# A nanobody against an MmcQ/YjbR family protein

A tryptophan sits on a helix of our target, an MmcQ/YjbR family DNA-binding protein from Actinomycetes, in a site it shares with leucines and many acidic residues. Our binder is a nanobody. Every structure and binding outcome here is computed by a model, and none is measured.

Target sequence: MITEDTARELALALPGAIEQDHHGFPSFRVNGRIFATLPQPDRLRAMLDEPEIRTAASEHPEACTEYYWGKRLACVEIDLAGTDAELVRDLLAQAWEHQAHR

Starting nanobody: EVQLVESGGGLVQPGGSLRLSCAASGFIFGLRPMGWFRQAPGQEREFVALISSTGGRTDYSDSARGRFTISRDNAKNTVYLQMNSLKPEDTGVYFCAALSFYLRSGRYPAKYWGQGTQVTVSS

Backbone model:
Amino acid sequence: MITEDTARELALALPGAIEQDHHGFPSFRVNGRIFATLPQPDRLRAMLDEPEIRTAASEHPEACTEYYWGKRLACVEIDLAGTDAELVRDLLAQAWEHQAHR
Amino acid sequence: EVQLVESGGGLVQPGGSLRLSCAASGFIFGLRPMGWFRQAPGQEREFVALISSTGGRTDYSDSARGRFTISRDNAKNTVYLQMNSLKPEDTGVYFCAALSFYLRSGRYPAKYWGQGTQVTVSS
């Protein structure tokens, strides 16, 4: 289990990361692109590429779920109660790298 | 471009030691878990060792545990595999890999691979 504050700290530790409001909840951005959001205090969404989303969900089903926008696989949703800081740090770092190179 | 360049392989007698190095570029090394994998002729590539991005956590296959040590130097963008008490069954091509995230199981799809370095253990 990790807290919202810990997840926020891990996201903002990434190079060039900033926090901005996104329709009433926190978003974390690099080069103007969202790499993660906190839609609820216990739910973190990370914008990985599709193979990484599927891998995270299959390897950590206790905390990670494939999240769809309509029929499109959009991100991994992470239950902060069911995970630890090391996994969240890795997922955030990969989401950051995916968006930073766009 | 991402590059992973292994070195340190060679021919060694049983019981000997080798130290493999992997120089990384093209990504932020300190944010990436790293691993070593190996492939013997006619076999699938298998997990050997894994290290978290900070170096604070490591994991090993059963065959490597107690004999091999993975380490990293984030200032030099380099990951190492110290191999002691080598056996003929350790023979194979050893690959450095950049992983997406740390898995305790060690069955983790790598995102980037090196070209490999040959390790041969024979009398």

Numbering runs sequentially along each chain. Initially, the binder's CDR1 loop rests against that tryptophan, target W96, while CDR2 reaches target E86 and R89, and CDR3 lies against the helices bearing target E52 and D90. Each mutant is made from the best design so far.

## K to Y at position 111

Is predicted binding lower or higher after this CDR3 replacement?

Result: Far lower. Binder K111 forms salt bridges with target D49 and E52, whereas the mutant cannot be placed reliably on the target. Losing a positive charge beside these acids is the likely cause. We keep the starting design.

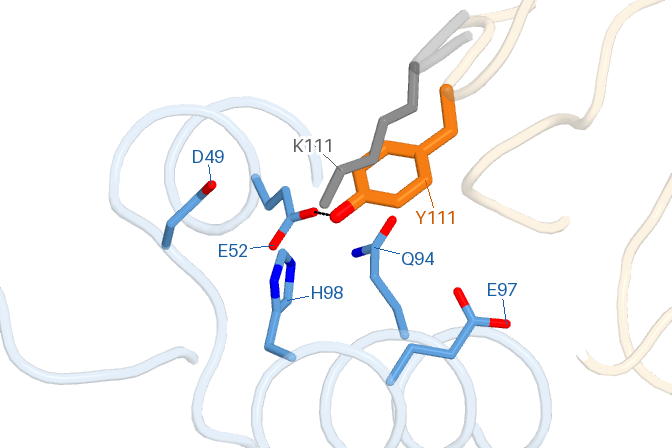
K to Y at position 111 (old side chain gray, new orange), with target D49, E52 and E97 in blue. These views use one predicted model apiece and draw its polar contacts as dashes; the discussion ignores those that don't recur across predictions.

## S to V at position 100, Y to L at position 102

True or false: this mutant is predicted to bind less tightly than the best design so far?

Result: True. Binder S100 hydrogen-bonds to target E52, and binder Y102 lies against target E86. With both hydroxyl-bearing side chains made hydrophobic, the binding arrangement becomes uncertain. Either replacement could be responsible, and neither is kept.

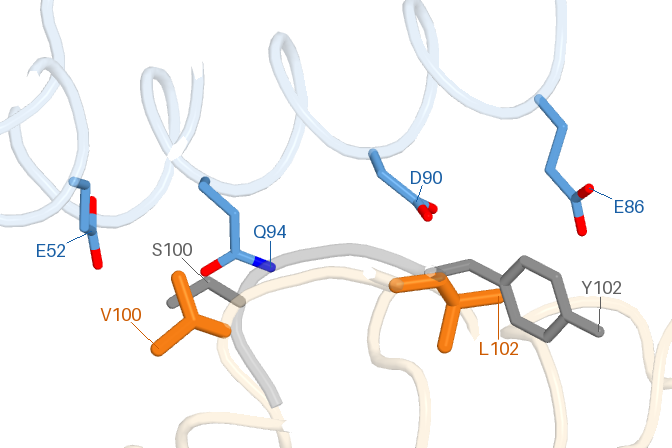
S to V at position 100 and Y to L at position 102, with target E52, E86, D90 and Q94.

## P to N at position 33, G to S at position 56

Would this pair be a step backward?

Result: No, a large predicted step forward. In CDR1, P33 only grazes target D90, whereas the N33 amide hydrogen-bonds to it. Position 56, in CDR2, makes no lasting contact either way.

Elsewhere, binder Y102 gains contacts with target H60, D84 and L87, while binder S100 lets go of target E52 and binder R57 stops packing against target E86. We cannot divide the credit, and both replacements carry forward.

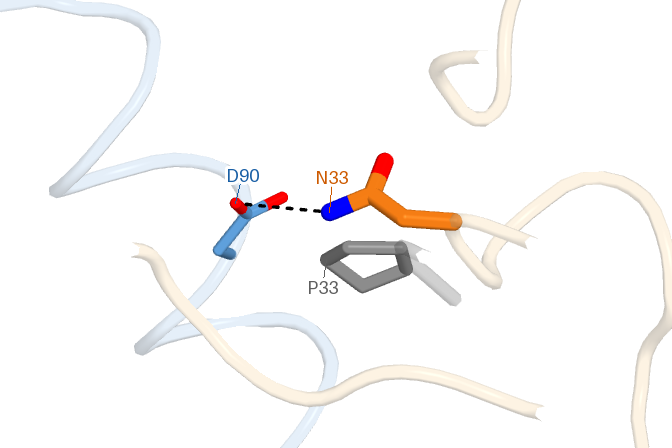
P to N at position 33, with target D90.

## I to V at position 28, F to L at position 101

Would these replacements make the binder better?

Result: Probably not; it looks far worse in the model. Binder V28 keeps isoleucine's contact with target W96 but misses P15. Binder L101 retains target A56 and L91 and adds Q94, but loses the ring's contacts with T55, L87 and D90. Neighbouring Y102 also loses its recent gains. The smaller side chains probably fill the site less well, though their effects are not separated. Both are dropped.

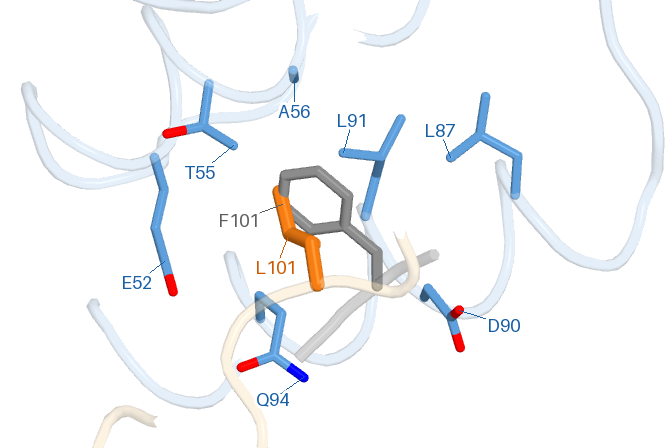
F to L at position 101, with target T55, A56, L87, D90 and L91.

## S to T at position 100

How does this mutant rate: better binder, worse or equivalent?

Result: A better binder, by prediction. Binder S100 now only brushes the target, whereas threonine packs against target Q94, plausibly helped by its extra methyl group. Binder K111 also gains a salt bridge with target E97. T100 carries forward.

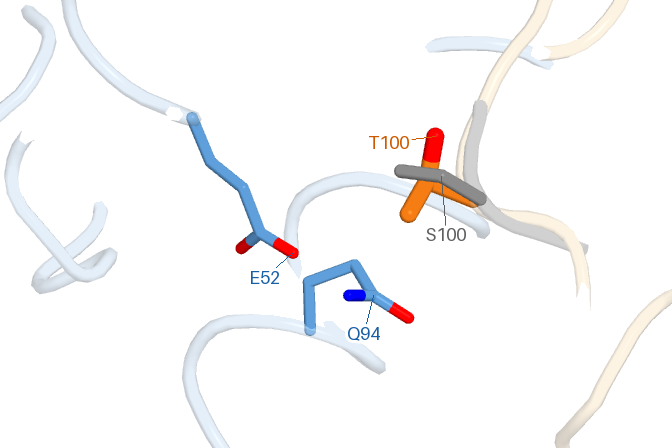
S to T at position 100, with target E52 and Q94.

## Y to R at position 102

Is modelled binding lower or higher with arginine here?

Result: Higher. Tyrosine lies against target H60, D84, E86 and L87 and hydrogen-bonds to D84. Arginine trades these contacts for salt bridges with target D84 and E86, preserving a backbone hydrogen bond to H60. A long, positive side chain appears to suit this acidic patch, and R102 stays.

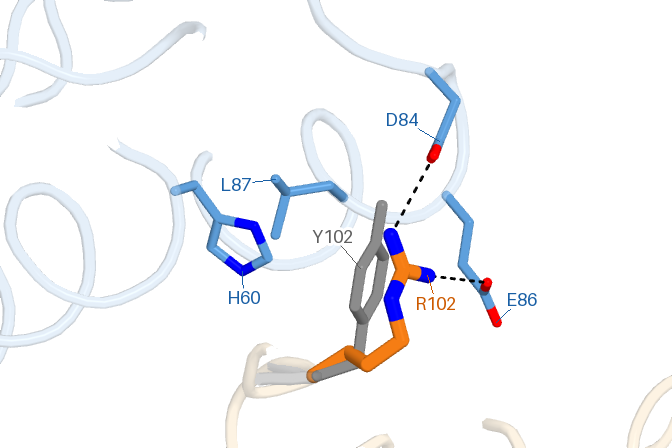
Y to R at position 102, with target H60, D84, E86 and L87.

## R to L at position 102

True or false: leucine here weakens predicted binding?

Result: True, and greatly. The backbone bond to target H60 survives, but the salt bridges with D84 and E86 vanish. A hydrocarbon side chain presumably offers those acids little in exchange. We keep arginine.

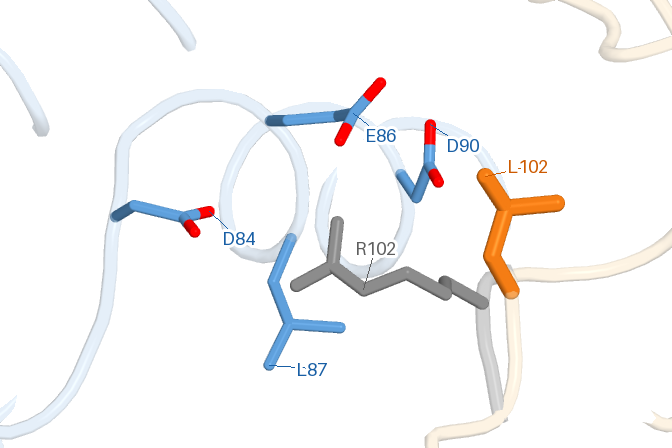
R to L at position 102, with target D84, E86, L87 and D90.

## N to S at position 33, R to L at position 102

Would this combination set the binder back?

Result: Yes, predicted binding worsens sharply. The side chains that bond to target D90, D84 and E86 are replaced, and no dependable complex emerges. Leucine alone already causes a large loss, so we cannot judge serine's share. Neither is kept.

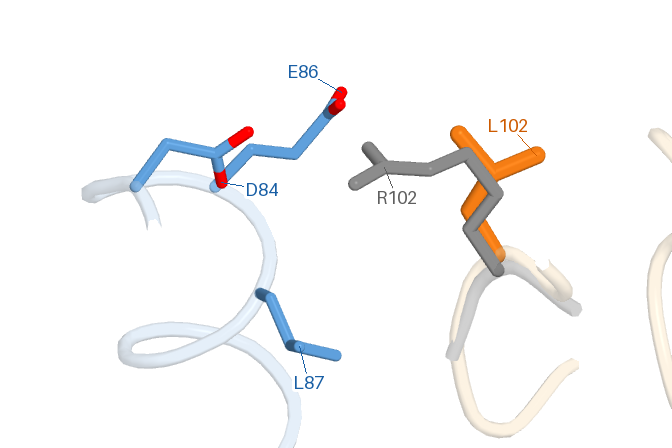
R to L at position 102, with target D84, E86 and L87.

## R to W at position 104

Would tryptophan at this CDR3 position improve the binder?

Result: Probably not; predicted binding looks worse. Binder R104 forms a salt bridge with target E62. Tryptophan keeps the backbone hydrogen bond to target E59 and leans against that residue, but this apparently cannot repay the lost charge pair. R104 stays.

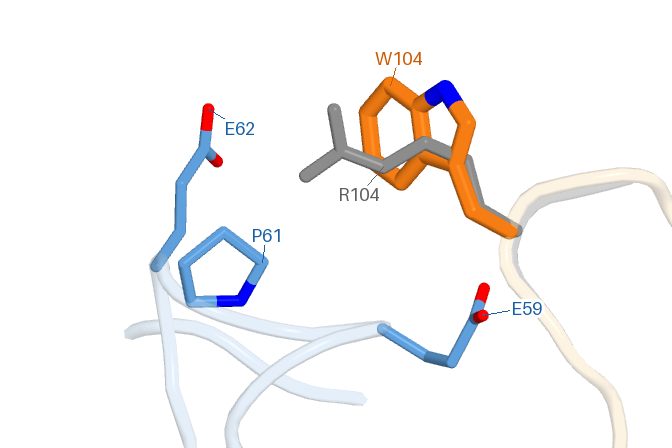
R to W at position 104, with target E59, P61 and E62.

## R to F at position 102

Is this mutant a better binder, a worse one or equivalent?

Result: Far worse, in the model. Phenylalanine keeps the backbone bond to target H60 and rests on E86, but forms no salt bridges. Binder K111 and Y112 also lose target E97. Unlike tyrosine, this ring has no hydroxyl to offer target D84, suggesting that bulk alone is insufficient. Arginine remains.

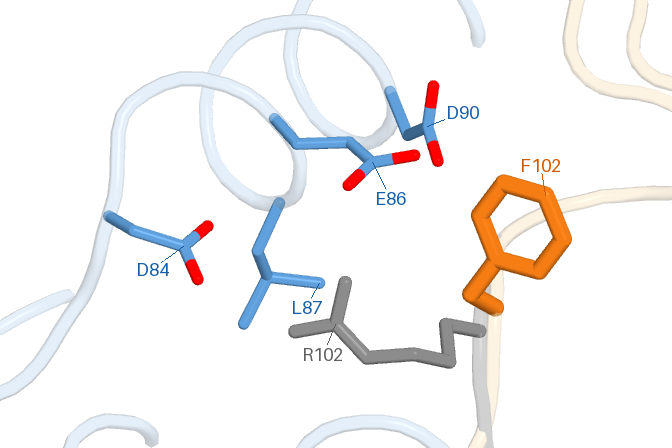
R to F at position 102, with target D84, E86, L87 and D90.

## N to P at position 33

Is computed binding lower or higher when proline returns?

Result: Neither; essentially the same. The hydrogen bond to target D90 disappears, as does binder F101's packing there. The bond therefore seems dispensable in this design, which cautions us against crediting it for the earlier paired gain. N33 is retained.

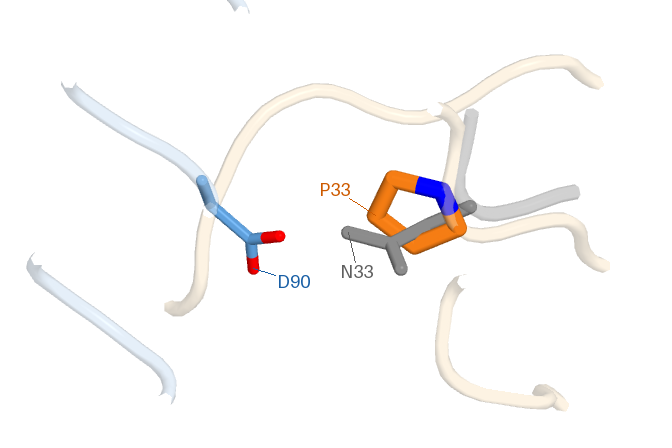
N to P at position 33, with target D90.

## R to N at position 102

True or false: this mutant is expected to bind less tightly than the best design so far?

Result: True, by a wide margin. Asparagine preserves only the backbone bond to target H60. Although polar, it is short and neutral, and probably cannot engage target D84 and E86 as arginine does. We keep R102.

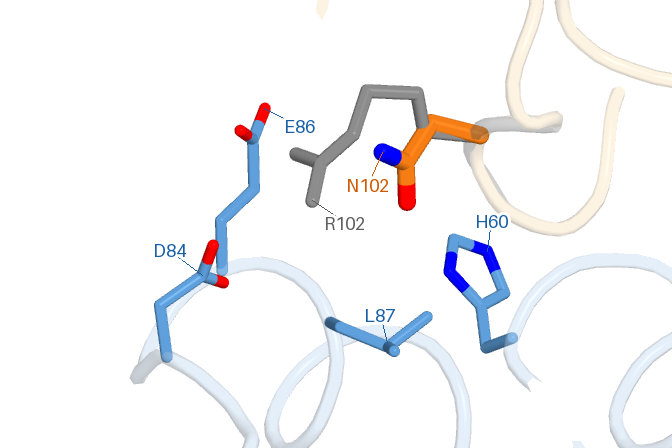
R to N at position 102, with target H60, D84, E86 and L87.

## T to E at position 100

Would glutamate here be a step backward?

Result: No, the prediction is more like standing still. Threonine's packing against target Q94 is lost, and glutamate brings a negative charge near target E52. New contacts, including a backbone bond from binder F101 to target Q94, may compensate, but the contacts do not clearly explain this tolerance. T100 stays.

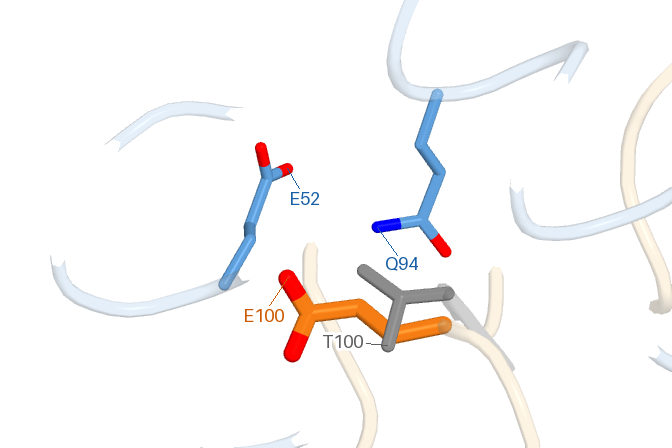
T to E at position 100, with target E52 and Q94.

## R to Y at position 57, L to T at position 99

Would this pair make a better binder?

Result: Probably not; modelled binding looks far worse. Binder R57 forms a salt bridge with target E86, while tyrosine finds no stable partner. Binder position 99 only skims target Q94, before and after. Binder R102 also loses its salt bridges, hinting that the arginines work together, though neither replacement is tested alone. Both are discarded.

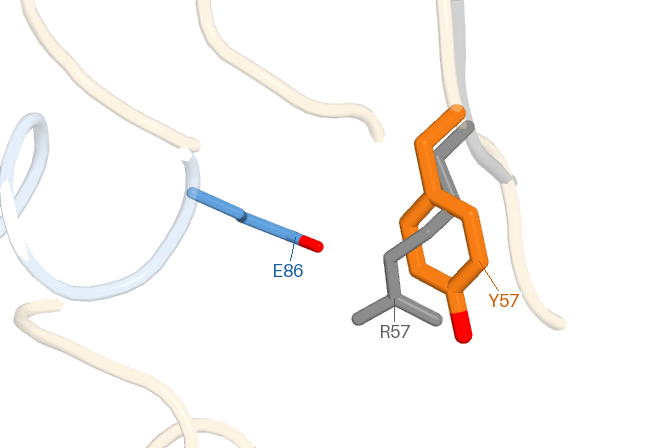
R to Y at position 57, with target E86.

## N to S at position 33, T to P at position 100

What is your verdict on this mutant: better, worse or equivalent?

Result: A far worse predicted binder. Serine loses asparagine's hydrogen bond to target D90. Proline still packs against target Q94 and adds a backbone bond, but binder K111 loses target E97 and binder F101 loses target E52. Proline's rigidity may disturb CDR3, although serine could contribute to the loss. Neither carries forward.

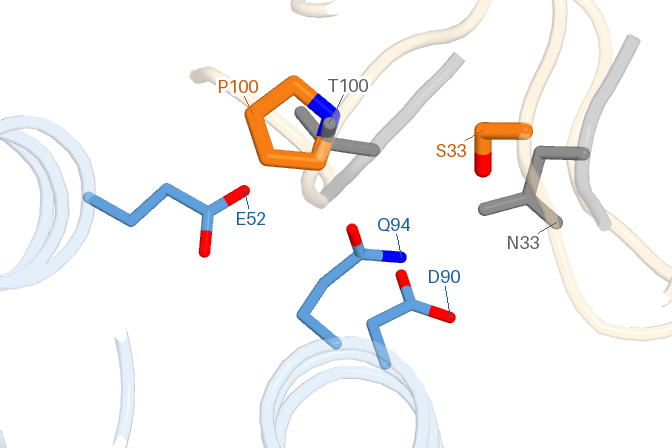
T to P at position 100 and N to S at position 33, with target E52, D90 and Q94.

## T to H at position 100

Is predicted binding lower or higher with histidine here?

Result: Lower. Histidine gives up threonine's contact with target Q94 to pack against and hydrogen-bond with target E52. Binder R32 and Y112 lose hydrogen bonds to target Q94 and E97, respectively, so accommodating the ring may cost more than it gains. Threonine stays.

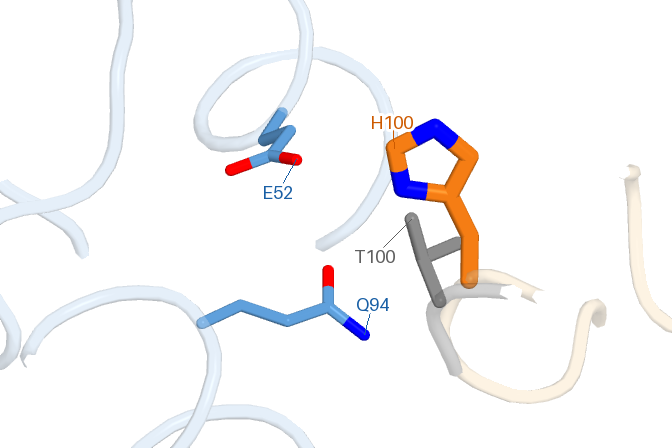
T to H at position 100, with target E52 and Q94.

## What this target wants from a binder

The best design overall combines P to N at position 33, G to S at position 56, S to T at position 100 and Y to R at position 102. Its interface is confidently modelled, and its predicted binding is far better than the starting nanobody's.

Final sequence: EVQLVESGGGLVQPGGSLRLSCAASGFIFGLRNMGWFRQAPGQEREFVALISSTGSRTDYSDSARGRFTISRDNAKNTVYLQMNSLKPEDTGVYFCAALTFRLRSGRYPAKYWGQGTQVTVSS

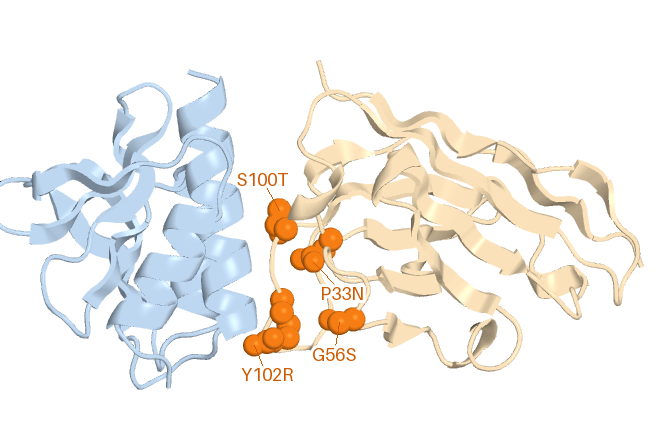
The final complex, with the target pale blue, the binder pale orange and side chains that differ from the start as orange spheres.

The predictions favor positive side chains facing the target's acids. The clearest case is binder R102 beside target D84 and E86: tyrosine does less well, and leucine, phenylalanine and asparagine do far worse. They also favor binder R104 beside target E62 and binder K111 beside target E52 and E97.

Evidence from paired replacements supports keeping binder R57 near target E86, the binder's F101 ring against target T55, A56, L87 and L91, and binder I28 against target P15 and W96.

At binder position 100, the predictions favor threonine against target Q94 over serine or histidine, with glutamate about equal. Binder N33 and S56 help as a pair, though proline serves about as well at 33 in the final design. Above all, the predictions advise against trading the interface's positive charges for neutral side chains, even large aromatic ones.